Designing a minibinder against a Bacillaceae DUF5082 protein

A lone tryptophan marks one end of our site, a long, mostly helical surface where hydrophobic side chains lie among charged ones. It belongs to our target, a DUF5082 domain-containing protein from Bacillaceae.

Here is the target: MSVEIMRSRVQSTENFIETANDKINRLRACRARLMGQEITMAHVKHTFKEPALTKDTWYGKHANEFDAEREAEVVNSYNDLLNEVGETIEKATREIQSTQEVINHQHSLLSDYRIGLERAIEREKER

And here is our starting binder, 64 residues forming two helices: MKEFLKEIEKLLAEAESALGEIGELVSAGTDPEKAIELMKEVLRKKAMANKTLAELRDYIENGA

All structures and binding outcomes here are computational estimates, and none has been measured. Each trial mutates the best design so far, which we call the incumbent.

Trial 1. We begin with V26A and R57K, which presumably make the binder inferior to the incumbent. In helix 1, the smaller Ala26 loses the target's Leu53 and Phe66. In helix 2, Lys57 forms salt bridges but lacks arginine's hydrogen bonds to target Thr88 and the Glu84 backbone. Either loss could matter.

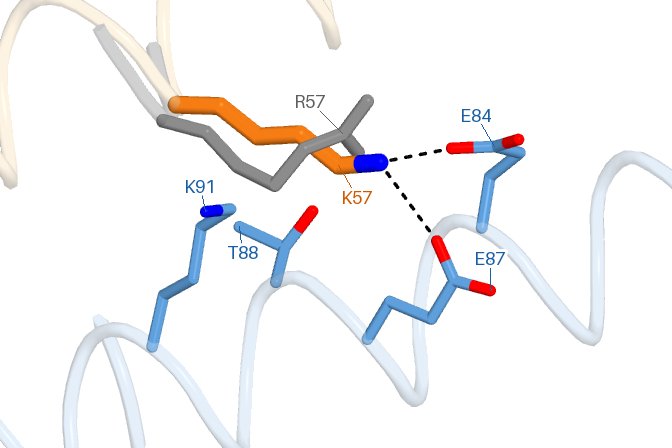
R57K, with the old side chain gray, the new one orange, and target Glu84, Glu87, Thr88 and Lys91 blue. Each close-up shows one of several predicted models, with close polar atoms joined by dashes; some don't hold up in repeat predictions, and the text doesn't count them.

Trial 2. N50S, in helix 2, is predicted to benefit binding. Asparagine rests against the target's Leu81 and Glu84, whereas serine donates a hydrogen bond to Glu84. A short hydroxyl seems to suit this carboxylate, and we carry Ser50 forward.

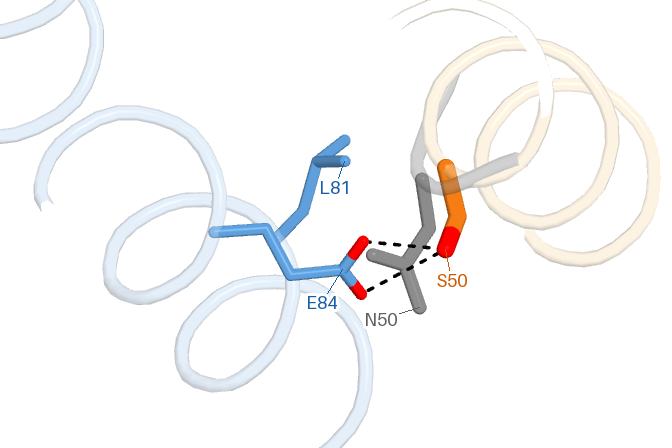
N50S beside target Leu81 and Glu84.

Trial 3. With L43N and S50D, computed binding is far worse than the incumbent's. Asp50 replaces the hydrogen bond with a negative charge beside target Glu84, so repulsion is plausible. Binder position 43 only grazes the target before and after, though losing its helix-friendly leucine may also cost something.

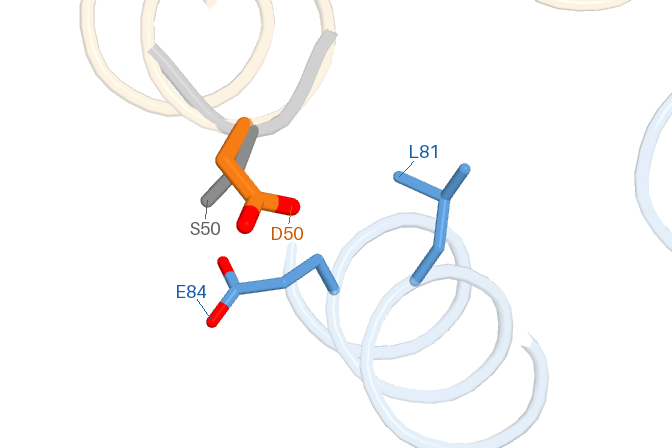
S50D beside target Leu81 and Glu84.

Trial 4. Benchmarked against the incumbent, S27Y with I60D ranks far lower for predicted binding. The variant cannot be placed reliably, so we have only the old contacts. Binder Ser27 hardly reaches the target, while Ile60 nestles against target Leu27, Lys91, Ala92 and Glu95. Aspartate is probably a poor substitute in that partly hydrophobic patch.

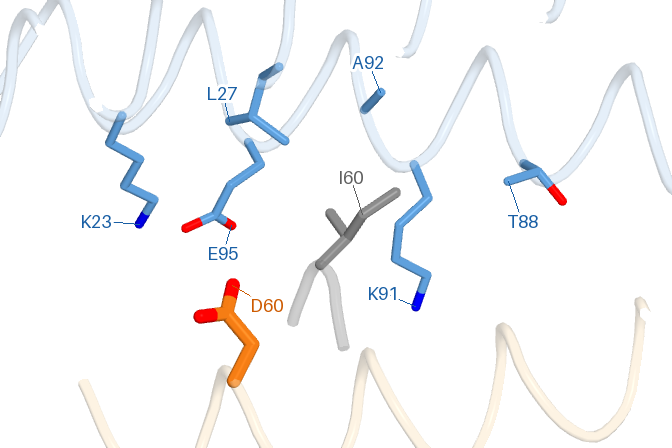
I60D, laid onto the earlier design's pose, near target Leu27, Lys91, Ala92 and Glu95.

Trial 5. K2D and E16H, both in helix 1, are expected to make a superior binder. Lys2 merely brushes the like-charged target Arg33, but Asp2 forms a salt bridge with it. His16 keeps glutamate's contact with target Val44, adds Met41 and Tyr78, and hydrogen-bonds to that tyrosine. Either could be responsible, and both stay.

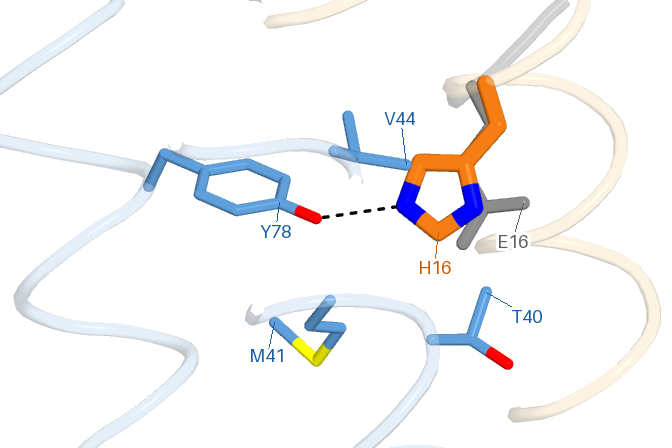
E16H among target Thr40, Met41, Val44 and Tyr78.

Trial 6. For modelled binding, H16N with A64S is about neutral. Asn16 gives up packing against target Met41 and Tyr78 yet keeps the Tyr78 hydrogen bond, suggesting that the ring is dispensable. The binder's last residue remains peripheral. The incumbent stands.

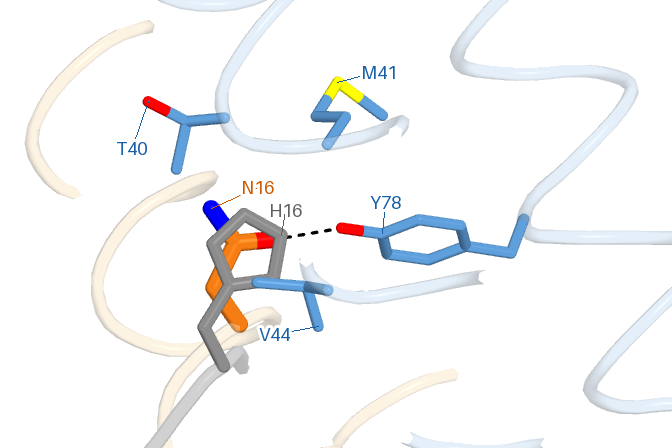
H16N among target Thr40, Met41, Val44 and Tyr78.

Trial 7. With E9P and L19I, predicted binding falls far below the incumbent's. Pro9 loses the salt bridge to target Arg33 and, lacking a backbone NH, may distort helix 1. Ile19 meets target Phe48 just as leucine does, but binder His16 loses hold of target Val44 and Tyr78.

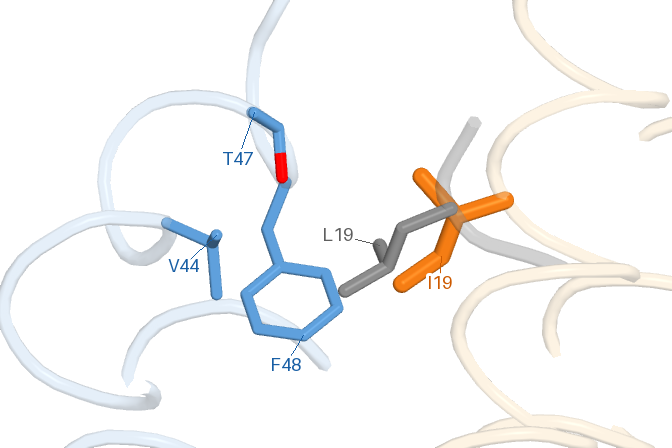
L19I near target Val44, Thr47 and Phe48.

Trial 8. The K40D variant ranks about level with the incumbent for computed binding. In helix 2, Lys40 has no steady partner, while aspartate pairs with target Arg70. Meanwhile binder Arg57 loses its bridge to target Glu84, perhaps offsetting the gain. We keep the lysine.

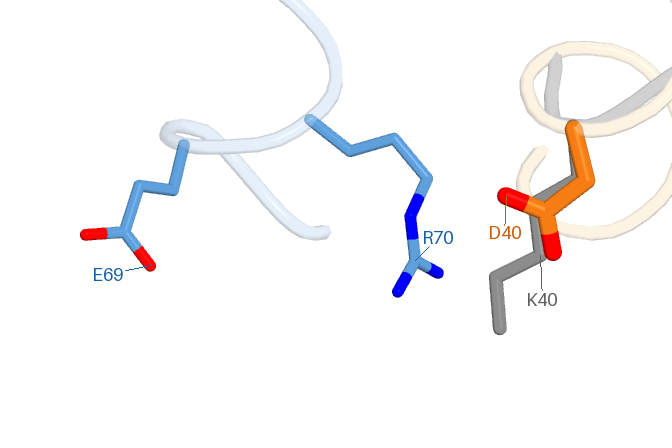
K40D near target Glu69 and Arg70.

Trial 9. M39V and R57D presumably leave us with an inferior binder. In helix 2, the shorter Val39 no longer reaches target Arg70. Asp57 pairs with target Lys91 and still hydrogen-bonds to Thr88, but abandons Glu84 and Glu87. Reach may matter at either position.

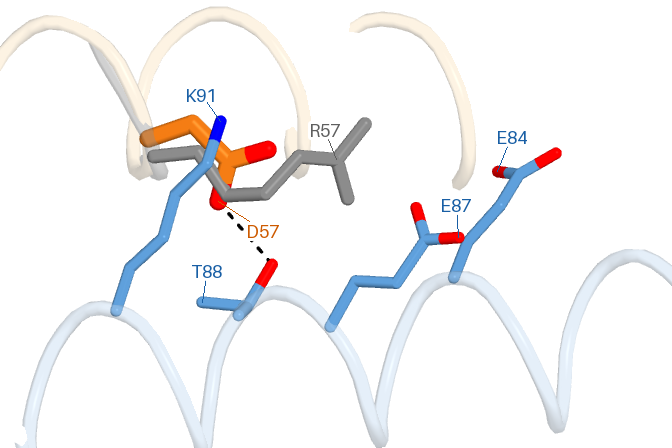
R57D among target Glu84, Glu87, Thr88 and Lys91.

Trial 10. D31P with L53K is predicted to be very harmful to binding, and the binder adopts a different pose. Its Leu53 normally lies against target Glu84, Val85 and Thr88, whereas Lys53 ends up against the target's own Leu53. A charge may be unwelcome in the original patch, or Pro31 may reshape the loop between the binder's helices.

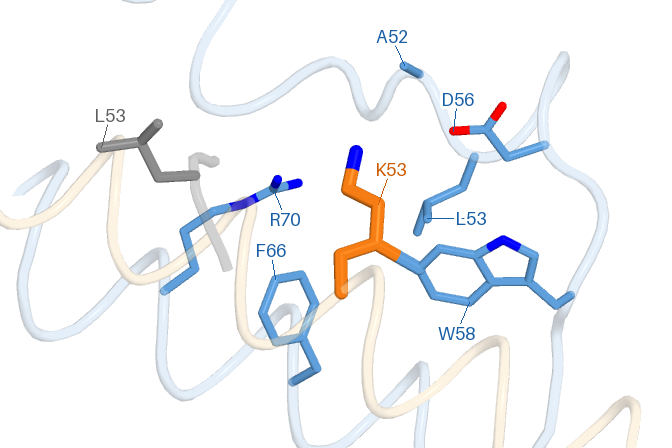
L53K, with the old binder laid onto the new pose, near target Leu53, Trp58 and Phe66.

Trial 11. For E9K with L43E, expected binding is far worse than the incumbent's. Lys9 forfeits the salt bridge to target Arg33. Binder Leu43 covers target Glu73 and Val74, while glutamate, despite a hydrogen bond to Ser77, puts like charge beside Glu73. Both mutations look electrostatically mismatched.

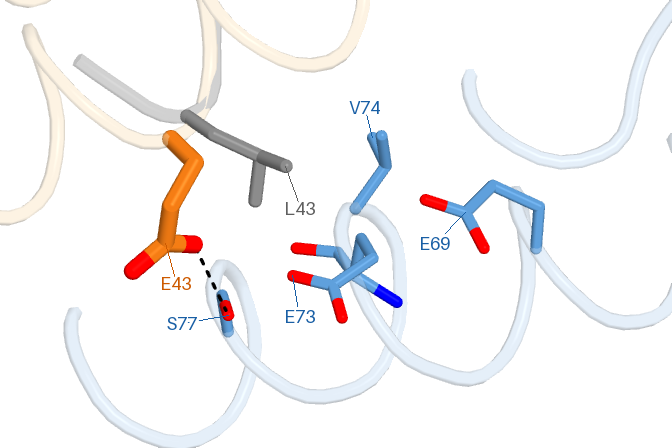
L43E near target Glu69, Glu73, Val74 and Ser77.

Trial 12. Set against the incumbent, P32E with R57E ranks lower for modelled binding. At the start of helix 2, Glu32 keeps target Trp58 but loses His62. Glu57 retains the hydrogen bond to target Thr88, yet loses Glu84 and sits close to Glu87, which probably repels it.

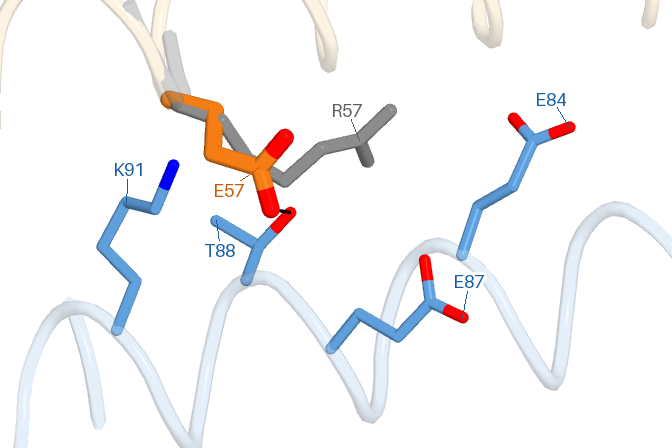
R57E among target Glu84, Glu87, Thr88 and Lys91.

Trial 13. E9D and A15I, in helix 1, are predicted to make the binder superior to the incumbent. Asp9 preserves the bridge to target Arg33 and turns simple contact with Gln37 into a hydrogen bond. Ile15 reaches target Tyr78, where alanine has no steady contact. These gains apparently outweigh binder Val26 and Pro32 leaving target Trp58. We carry both mutations forward.

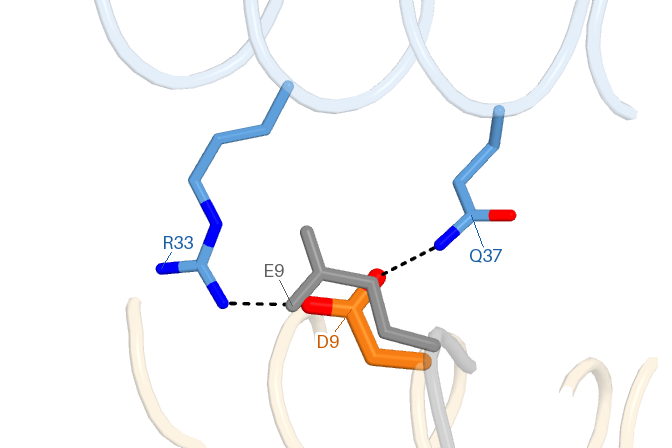
E9D beside target Arg33 and Gln37.

Trial 14. I36E, in helix 2, makes little difference to computed binding. Isoleucine leans on target Arg70, and glutamate forms a salt bridge with it but also approaches Asp67. Attraction and repulsion may cancel, and we keep isoleucine.

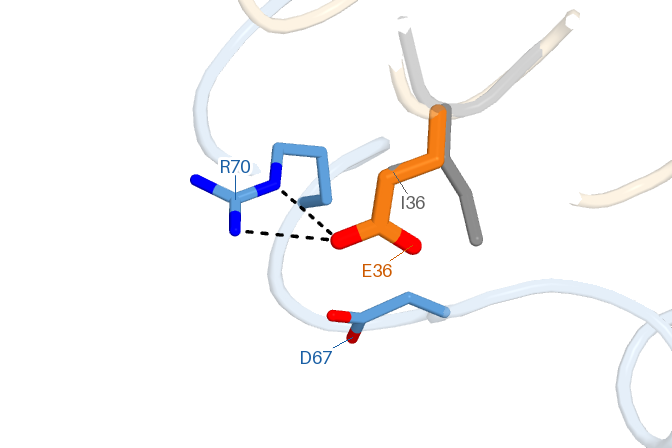
I36E beside target Asp67 and Arg70.

Trial 15. With L5W and I15Y, predicted binding is worse than the incumbent's. In helix 1, Leu5 fits against target Cys30, Arg33 and Leu34. Tryptophan keeps only Arg33, and binder Asp2 loses its salt bridge. Tyr15 adds hydrogen bonds to target Ser77 and the Tyr78 backbone, so we might suspect the bulky tryptophan, though it is not tested alone.

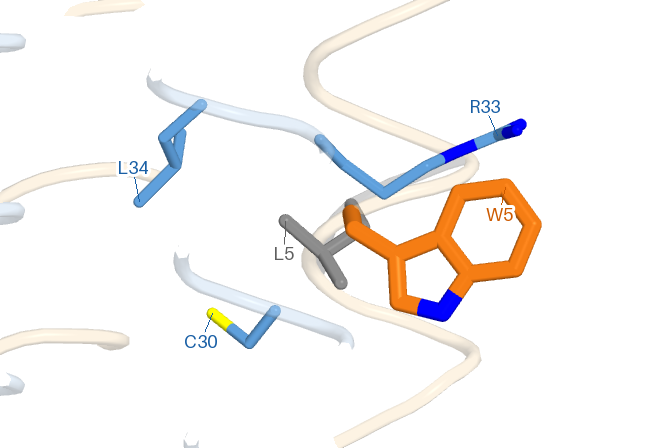
L5W beside target Cys30, Arg33 and Leu34.

Trial 16. The variant with M1W and M39K ranks below the incumbent for expected binding. At the binder's tip, tryptophan touches target Arg26, Leu27 and Cys30, as methionine does. Lys39 keeps target Arg70 and Val74 and adds a salt bridge to Asp67. The contacts don't explain this result.

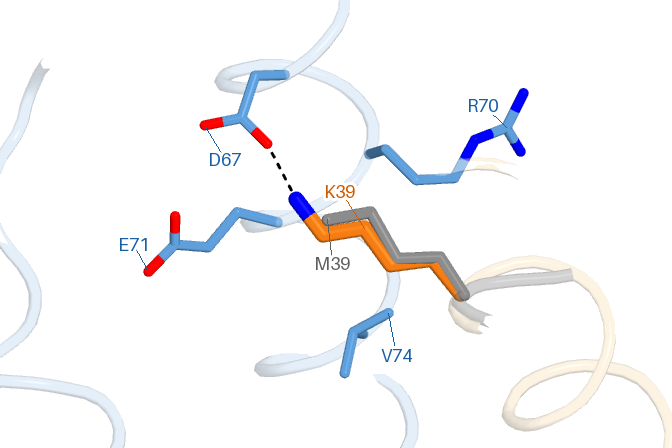
M39K near target Asp67, Arg70, Glu71 and Val74.

Trial 17. R57L is predicted to make an inferior binder. Leucine still lies against target Thr88 and Lys91, but loses Glu87 and the hydrogen bonds to Thr88 and the Glu84 backbone. Here the position changes alone, so we can infer that arginine's long, hydrogen-bonding side chain contributes.

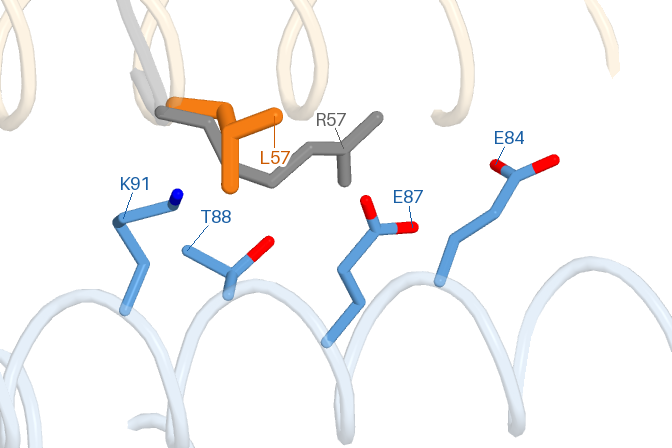
R57L among target Glu84, Glu87, Thr88 and Lys91.

Our best design, then, comes from trial 13. It carries K2D, E9D, A15I, E16H and N50S, has a confidently modelled interface, and ranks far above the start for predicted binding.

Here is its sequence: MDEFLKEIDKLLAEIHSALGEIGELVSAGTDPEKAIELMKEVLRKKAMASKTLAELRDYIENGA

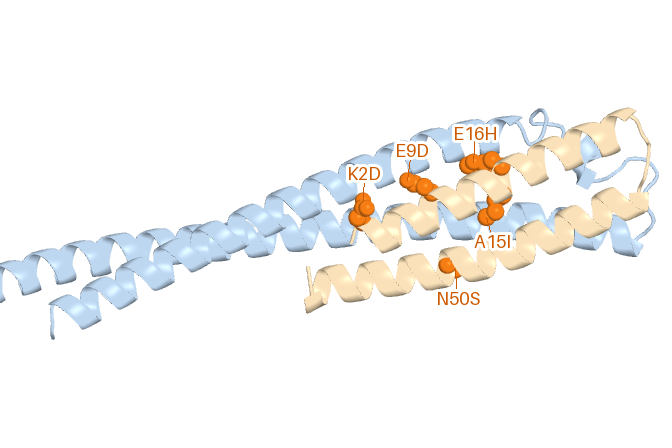
The whole final complex, with the target pale blue, the binder pale orange, and side chains that differ from the start as orange spheres.

So what does this target want? Along helix 1, the predictions favor aspartates at 2 and 9 around target Arg33, leucine at 5 against Cys30 and Leu34, and, facing Tyr78, isoleucine at 15 with histidine or asparagine at 16. These preferences come from paired mutations, so individual credit is uncertain.

Along helix 2, the clearest preferences are serine at 50 for target Glu84 and arginine at 57 for Thr88 and the Glu84 backbone. Around them, the predictions favor keeping the binder's Met39, Leu43, Leu53 and Ile60 for hydrophobic packing. They caution against charging those positions, putting proline inside helix 1, or setting like charges beside target Arg33, Glu73, Glu84 or Glu87. An extra salt bridge to target Arg70 brings no clear predicted gain.